A binder at this site faces a mixed surface: helices that expose both greasy and charged side chains, bordered by loops with polar groups of their own. It has to cover the nonpolar parts while compensating the polar ones for any water it displaces. The target is an ABC-type glycine betaine transport system substrate-binding domain-containing protein from Enterobacterales, and the binder is a nanobody. All structures and effects here come from computation, not from experiment.

Target sequence: MRLTSRLLGLLSATLLFTASVHAAPLILATKSFTEQHILSALTVQYLQKKGFQVQPQTNIATVISRNAMINKQVDMTWEYTGTSLIIFNHIKERMTPEQSYETVKRLDAKHGLVWLKPADMNNTYAFAMQRKRAEDEHINTMTF

Starting nanobody: EVQLVESGGGLVQAGGSLRLSCVASGITFGKRILAWYRQPPGNERDWVATIFKEITVSADSVKGRFTVSRDNAKNTLYLQMNSLEPEDTATYYCWDRKHKIWGQGTLVTVSS

Predicted starting complex, target first:
């Protein structure tokens, strides 16, 4: 009677440890300039402390990063909202930073991208993720 | 009114140490992304180190020698500089990313 209860408890504890080892790495596109490298390094450490594996890919040009995100080759990047608004979505109207962020967030959702704005960033620079990967990893905020 | 005031600079011999301070008023440092930059005489401002919560990153040129830290109770950002070299001579600035504000700077001179 007592031996069977102790065996079941040990088996349950063993199974819990194996589930956390198989998380696929998040691929972070990083452009070549200093601000990108700083934000990338912070993002890698932040997400690693939350239990994610993160693999930065450096020196990725803006257009290549965008296409790789849409095609699920890259999971996330830091991007200027103006770049997505003007270059990728072809909006030439002048907008406030708040309007630009909200417009980009809405339009890029059609491409399977989600935009997250950390609390400590203004609306001109924000974080974009591939939607399917964000949902799979349960990432819906960046609490910077 | 948000203000940043650096202090702790001075003249030091190569191999020496200094600790710089940046005291903030009008904001609470808390969970801010904060940085140290430096401007060598006659040159552009270069990034030194950044802190976010307990996470720090540093430029390769100072890695292992400089440590950024903060004391939220004192609303103060620190830069501990060890094993100083003449190439570290610069005016050092703290920077608050959210408000895009700089301090006035504190001069560090490292003699050989």
């Amino acid at each position: 009677m007592r031996l069977t209860s102790r065996l079941l408890g040990l088996l349950s504890a063993t199974l819990l440890f194996t589930a956390s080892v198989h998380a696929a790495p998040l691929i972070l596109a990083t452009k070549s300039f200093t601000e990108q490298h700083i934000l990338s390094a912070l993002t890698v450490q932040y997400l690693q402390k939350k239990g994610f594996q993160v693999q930065p890919q450096t020196n990725i040009a803006t257009v290549i990063s965008r296409n790789a995100m849409i095609n699920k080759q890259v999971d996330m990047t830091w991007e200027y909202t103006g770049t997505s608004l003007i270059i990728f979505n072809h909006i030439k109207e002048r907008m406030t930073p708040e309007q630009s962020y909200e417009t980009v967030k809405r339009l890029d959702a059609k491409h399977g991208l989600v935009w997250l704005k950390p609390a400590d960033m203004n609306n001109t620079y924000a974080f974009a993720m591939q939607r399917k990967r964000a949902e799979d990893e349960h990432i819906n905020t960046m609490t910077f | 009114e948000v203000q940043l005031v650096e202090s702790g600079g001075g003249l030091v011999q190569a191999g020496g140490s200094l600790r710089l301070s940046c005291v903030a008023s009008g904001i609470t440092f808390g969970k801010r992304i904060l940085a140290w930059y430096r401007q060598p005489p006659g040159n552009e401002r270069d990034w030194v180190a950044t802190i976010f919560k307990e996470i720090t990153v540093s430029a390769d040129s100072v890695k292992g020698r400089f440590t950024v830290s903060r004391d939220n109770a004192k609303n103060t950002l620190y830069l501990q500089m060890n094993s100083l070299e003449p190439e570290d001579t610069a005016t050092y600035y703290c920077w608050d990313r959210k408000h895009k504000i700089w301090g006035q700077g504190t001069l560090v001179t490292v003699s050989s």

Numbering runs sequentially along each chain, without an antibody numbering scheme. In the starting model, the nanobody's CDR2 loop and framework W47 lie against the target's helical stretch from I38 to K49, and CDR2 also reaches target F144. CDR1 and CDR3 approach target D120, with CDR3 also meeting E35 and M121. Every substitution is made in the binder, and each trial is compared with the incumbent, the best design so far.

## Trial 1: position 97

What does the charge reversal R97->D in CDR3 do?

Prediction: The modelled interaction gets much weaker. R97 forms a salt bridge with target E35 and lies against M121. Aspartate is shorter and shares the charge of E35, which plausibly costs this design an anchor. The variant has no reliable pose, so its contacts are unknown. The starting design remains the incumbent.

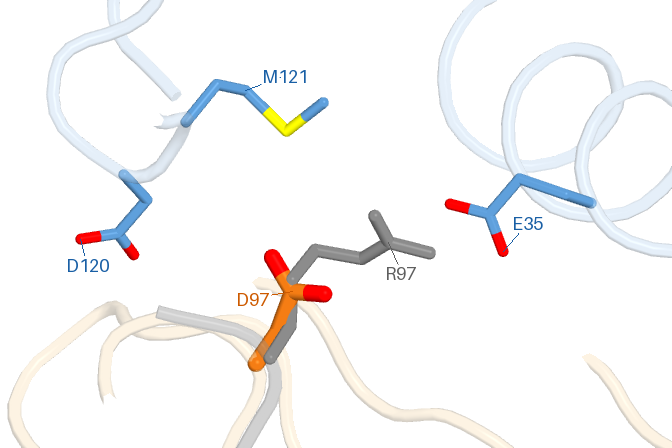
R97->D, laid onto the earlier design's pose near target E35, D120 and M121, with the old side chain gray, the new one orange and target residues blue. The close-ups each come from a single predicted structure, whose polar contacts are dashed; the text counts only contacts that most of the models share.

## Trial 2: positions 53 and 55

How does CDR2 respond to K53->Y with I55->T?

Prediction: The pair is predicted to destabilize the complex, and is dropped. Binder K53 donates a hydrogen bond to the backbone of target T143, while I55 rests on Q45, Y46 and K49. Tyrosine removes a flexible amine and threonine offers less nonpolar surface. Either could be responsible, and the variant cannot be placed with confidence.

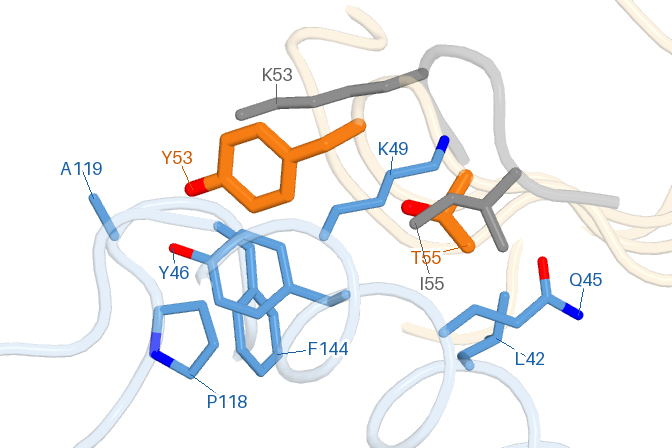
K53->Y and I55->T beside target residues including Q45, Y46, K49 and F144.

## Trial 3: positions 55 and 97

What follows from two conservative substitutions, I55->L and R97->K?

Prediction: The modelled interaction is essentially unchanged, and the incumbent stays. L55 covers the same target residues as isoleucine, and K97 retains the salt bridge to E35. Position 97 no longer leans on target M121, and binder I33 leaves target L42. Preserving hydrophobicity at one position and charge at the other appears sufficient here.

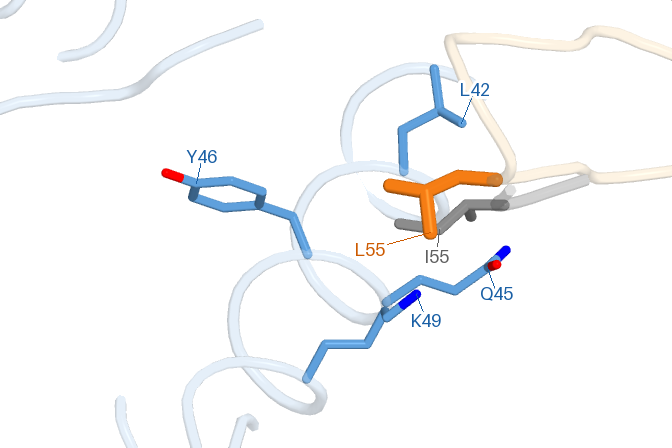
I55->L with target L42, Q45, Y46 and K49.

## Trial 4: positions 50 and 57

What happens when CDR2 takes T50->L and V57->Q?

Prediction: This variant is expected to be a far weaker binder and is set aside. Binder T50 sits against target I38, and V57 against A41 and L42. No dependable pose emerges. Both replacements are longer and may crowd the helix, and glutamine also brings an amide to a nonpolar patch, but their effects cannot be separated.

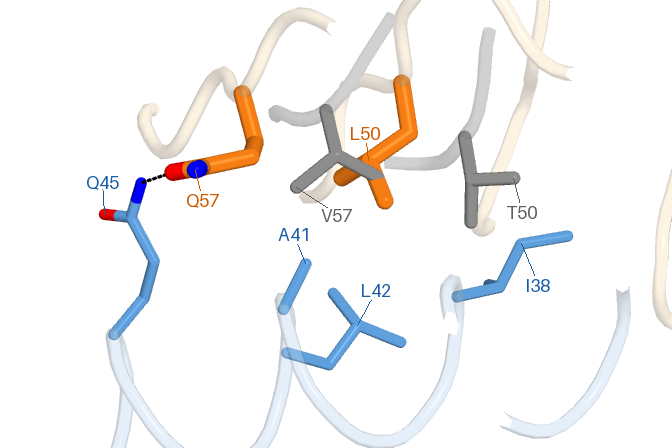
T50->L and V57->Q facing target I38, A41, L42 and Q45.

## Trial 5: position 52

What is the effect of trading a ring for a branched chain, F52->L, in CDR2?

Prediction: Modelled binding holds about steady, so F52 is kept. Leucine maintains the contact with target F144 and adds L42. Binder K53 moves its hydrogen bond from the backbone of target T143 to that of F144, which it also lies against, and binder I55 exchanges K49 for L42. Nonpolar bulk seems to matter more than aromaticity here.

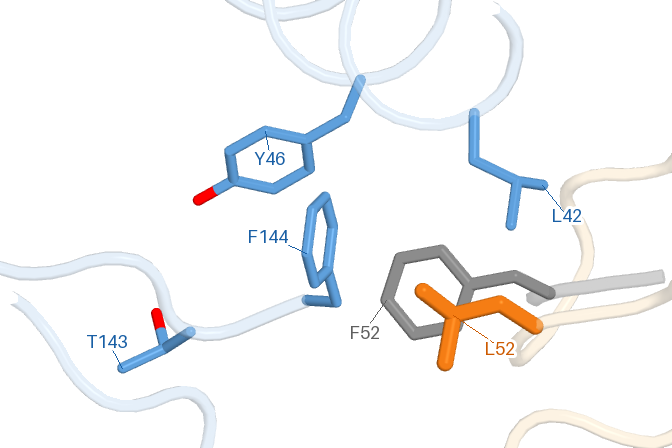
F52->L among target L42, Y46, T143 and F144.

## Trial 6: position 57

How does V57->T, on its own, affect the complex?

Prediction: The modelled interaction gets weaker, and valine stays. Threonine has nearly the same shape but puts a hydroxyl in place of a methyl. Although the new pose is uncertain, the likely cost is a polar group facing target A41 and L42, whose side chains cannot hydrogen-bond.

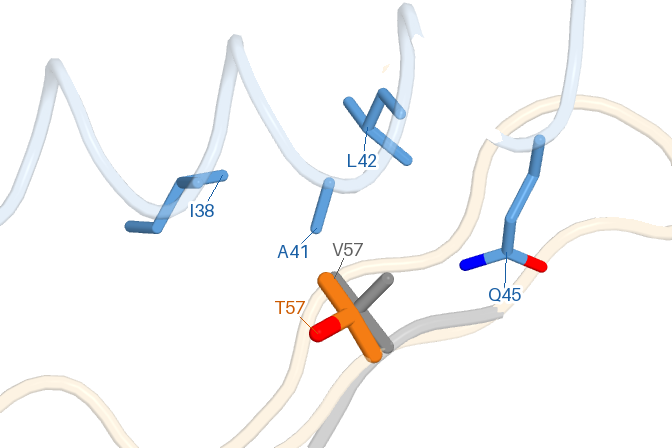
V57->T opposite target I38, A41, L42 and Q45.

## Trial 7: position 55

What does an aromatic ring do in CDR2, through I55->Y?

Prediction: It is predicted to stabilize the complex, and the Y55 design becomes the incumbent. Tyrosine meets the same target residues as isoleucine: Q45, Y46 and K49. Its broad ring may cover them more fully. That reading also fits the earlier pairs, in which similarly sized leucine is tolerated and smaller threonine accompanies a loss.

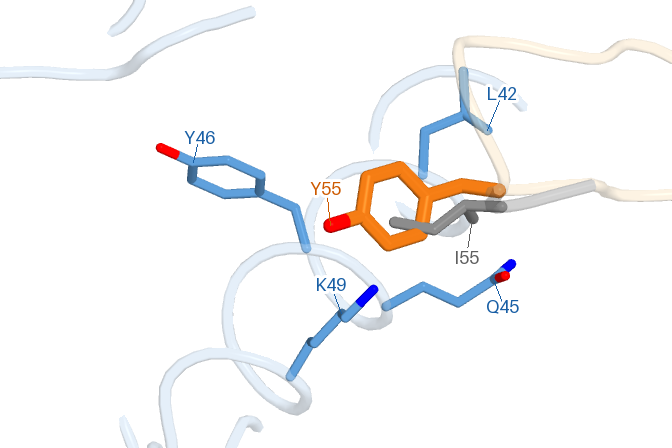
I55->Y against target L42, Q45, Y46 and K49.

## Trial 8: positions 33 and 52

What comes of combining I33->L in CDR1 with F52->Y?

Prediction: Expected binding hardly moves, and neither substitution is retained. In the incumbent, binder I33 only grazes target L39, and leucine grazes L42 instead. Y52 keeps the contacts F52 now has with target L42 and F144, extends to D120 and M121, and hydrogen-bonds to the F144 backbone. Binder Y55 also reaches F144. Extra contacts evidently need not bring a net gain.

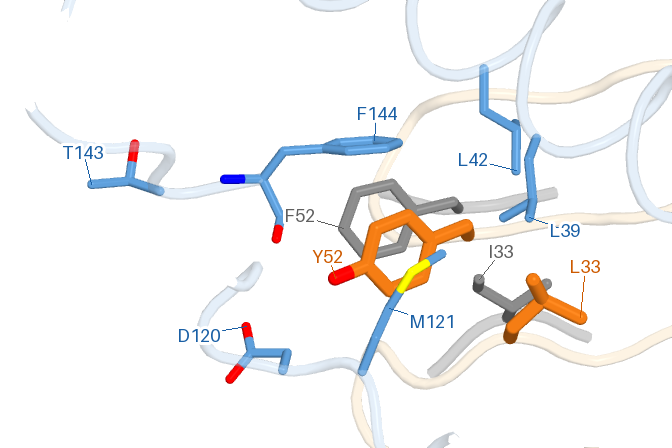
I33->L and F52->Y near target residues including L42, D120, M121 and F144.

## Trial 9: position 50

What if T50->I makes this CDR2 position more hydrophobic?

Prediction: A large destabilization of the complex is predicted, so threonine remains. Isoleucine might seem a natural partner for target I38, yet the variant has no trustworthy pose. Together with the leucine of trial 4, this suggests that space is tight or that the hydroxyl of T50 has a structural role.

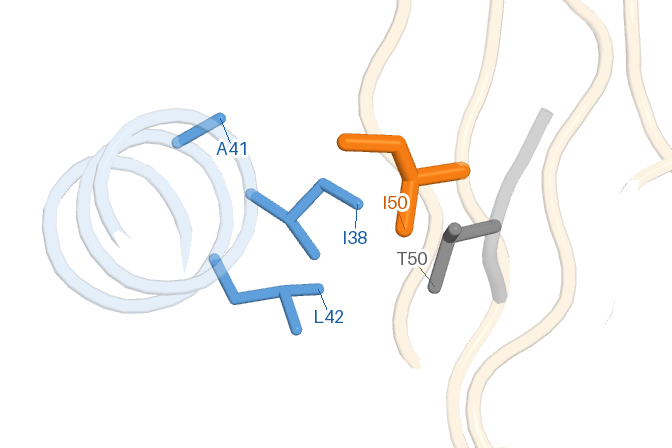
T50->I next to target I38, A41 and L42.

## Trial 10: positions 52 and 97

How does F52->Y fare alongside R97->S?

Prediction: The modelled interaction becomes far weaker, leaving the incumbent in place. Binder F52 lies on target L42 and F144, and R97 pairs with E35 while touching M121. Serine cannot form that salt bridge. Since Y52 is tolerated in trial 8, serine is the likelier culprit, but the pose is unresolved and the pair does not isolate it.

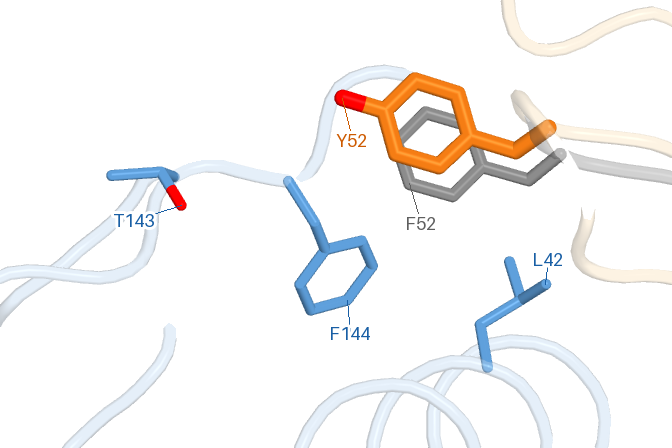
F52->Y with target L42, T143 and F144.

## Trial 11: positions 33 and 97

What happens when I33->L and R97->D are made together?

Prediction: The result is expected to be a stronger binder, and it becomes the incumbent. L33 brushes target L42, D120 and M121. Binder F52 gains D120 and M121, and K53 gains a hydrogen bond to the backbone of target F144. Meanwhile, D97 gives up the salt bridge and sits close to the like charge of target E35.

These contacts do not fully explain the gain. R97->D is very costly in trial 1, but it now has L33 and Y55 for company, which may let the interface settle differently. The value of a side chain at 97 apparently depends on the rest of the binder.

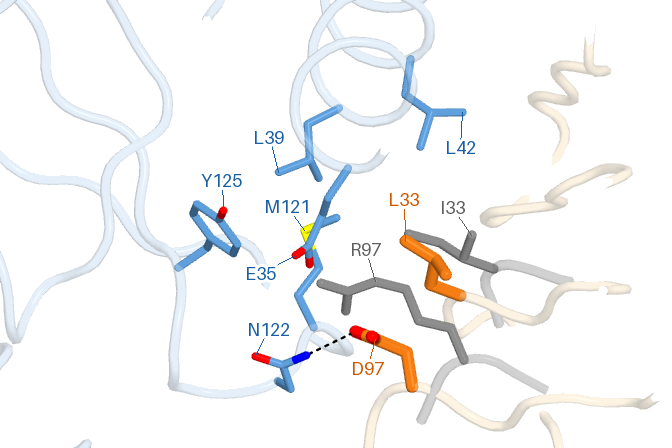
I33->L and R97->D near target residues including E35, L42, M121, N122 and Y125.

## Trial 12: position 53

What does K53->I do in CDR2?

Prediction: Isoleucine weakens the modelled interaction and is not adopted. In this incumbent, K53 forms a salt bridge with target D120, hydrogen-bonds to the backbones of T143 and F144, and lies against F144. I53 preserves only the nonpolar contact. Binder F52 also loses D120, and Y55 loses F144. The charged tip probably helps hold CDR2 against these loops.

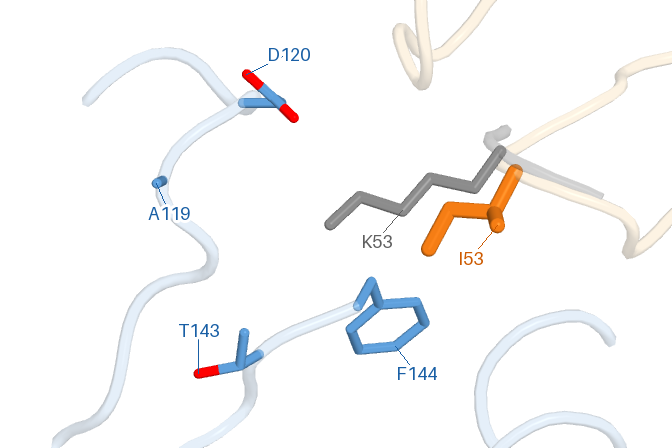
K53->I beside target A119, D120, T143 and F144.

## Trial 13: positions 33 and 100

How does the design respond to the reversion L33->I plus K100->V in CDR3?

Prediction: It is expected to be a much weaker binder, so L33 and K100 stay. Both make only light contact, L33 with target L42, D120 and M121, and K100 with N122 and T124. Such slight contacts do not explain the loss, and the variant cannot be positioned reliably. Perhaps D97 depends on L33, or on the nearby positive charge of K100.

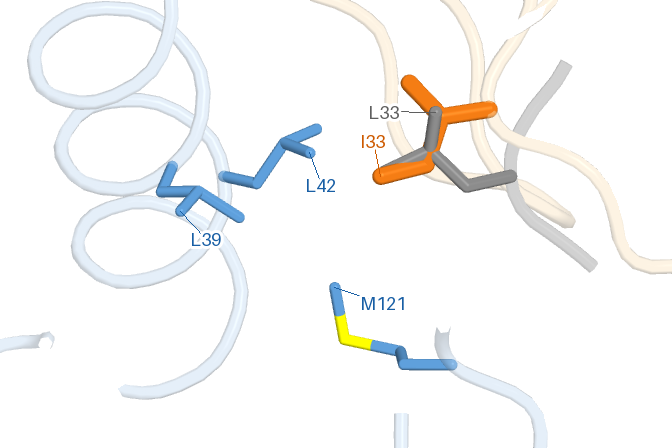
L33->I near target L39, L42 and M121.

## Trial 14: positions 53 and 99

What results from K53->R together with H99->E in CDR3?

Prediction: The modelled interaction gets stronger, and both substitutions enter the incumbent. R53 keeps lysine's contacts with target D120, T143 and F144. Neither histidine nor glutamate at 99 touches the target consistently, but the backbone of binder K98 gains a hydrogen bond to target N122. Arginine's broader charged group may fit better, or E99 may reshape CDR3, so neither can claim the credit alone.

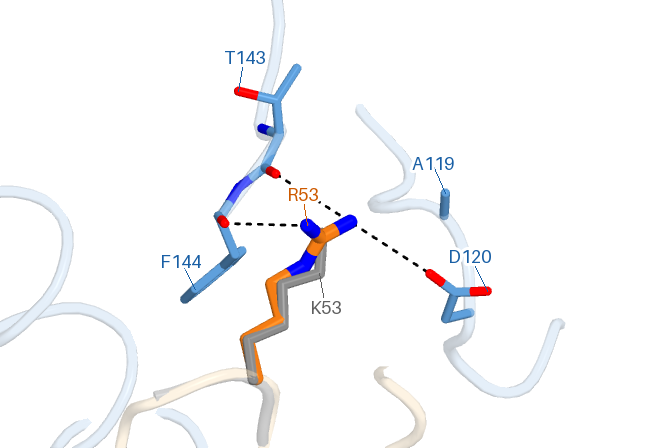
K53->R with target A119, D120, T143 and F144.

## Trial 15: position 54

What is the effect of shortening an acidic CDR2 side chain, E54->D?

Prediction: The substitution is predicted to stabilize the complex and is carried forward. E54 forms a salt bridge with target K49, whereas D54 has no lasting target contact. Binder K31 comes to rest on target D120, and R53 loses its hydrogen bond to the T143 backbone. The contacts offer no clear explanation, though aspartate may favor a better loop shape.

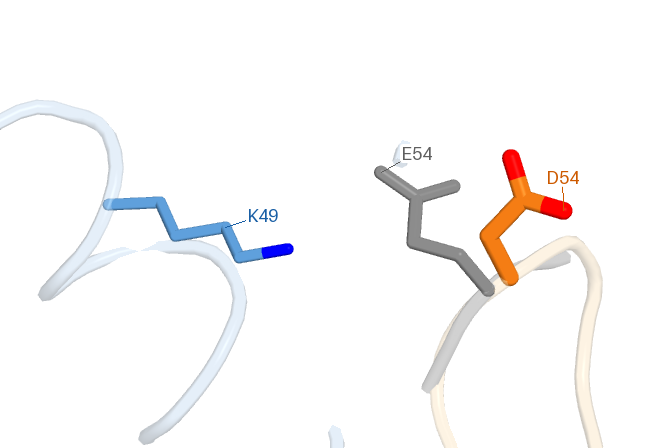
E54->D and target K49.

## The resulting design

The best design overall carries I33->L, K53->R, E54->D, I55->Y, R97->D and H99->E. It is expected to be a far stronger binder than the start, and its interface is modelled with confidence.

Final nanobody: EVQLVESGGGLVQAGGSLRLSCVASGITFGKRLLAWYRQPPGNERDWVATIFRDYTVSADSVKGRFTVSRDNAKNTLYLQMNSLEPEDTATYYCWDDKEKIWGQGTLVTVSS

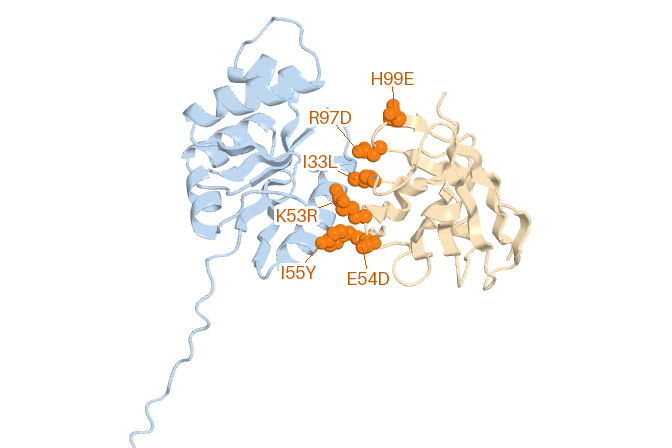
The whole final complex, with the target pale blue, the binder pale orange and the side chains that differ from the start as orange spheres.

## What the predictions favor

Along the target's helical face, the predictions favor close, largely nonpolar packing. Binder W47, never varied, covers target T34 and I38. Small T50 suits I38, nonpolar V57 suits A41 and L42, and a large aromatic at 55 suits Q45, Y46 and K49.

Toward the target's loops, they favor a bulky hydrophobic residue at binder position 52, against L42, M121 and F144. Position 53 calls for a long, positively charged side chain that can pair with target D120 and donate hydrogen bonds to nearby backbone.

CDR3 depends on context. With I33, the designs that hold up have arginine or lysine at 97 facing target E35. With L33 and Y55, aspartate works, and in the final model it hydrogen-bonds to target N122 and Y125 while binder K100 supplies the salt bridge to E35. Position 54 needs no salt bridge to target K49.

The predictions argue against larger aliphatic residues at 50, polar ones at 57 and loss of the charge at 53. They also warn against changing 33, 97 or 100 without considering the others.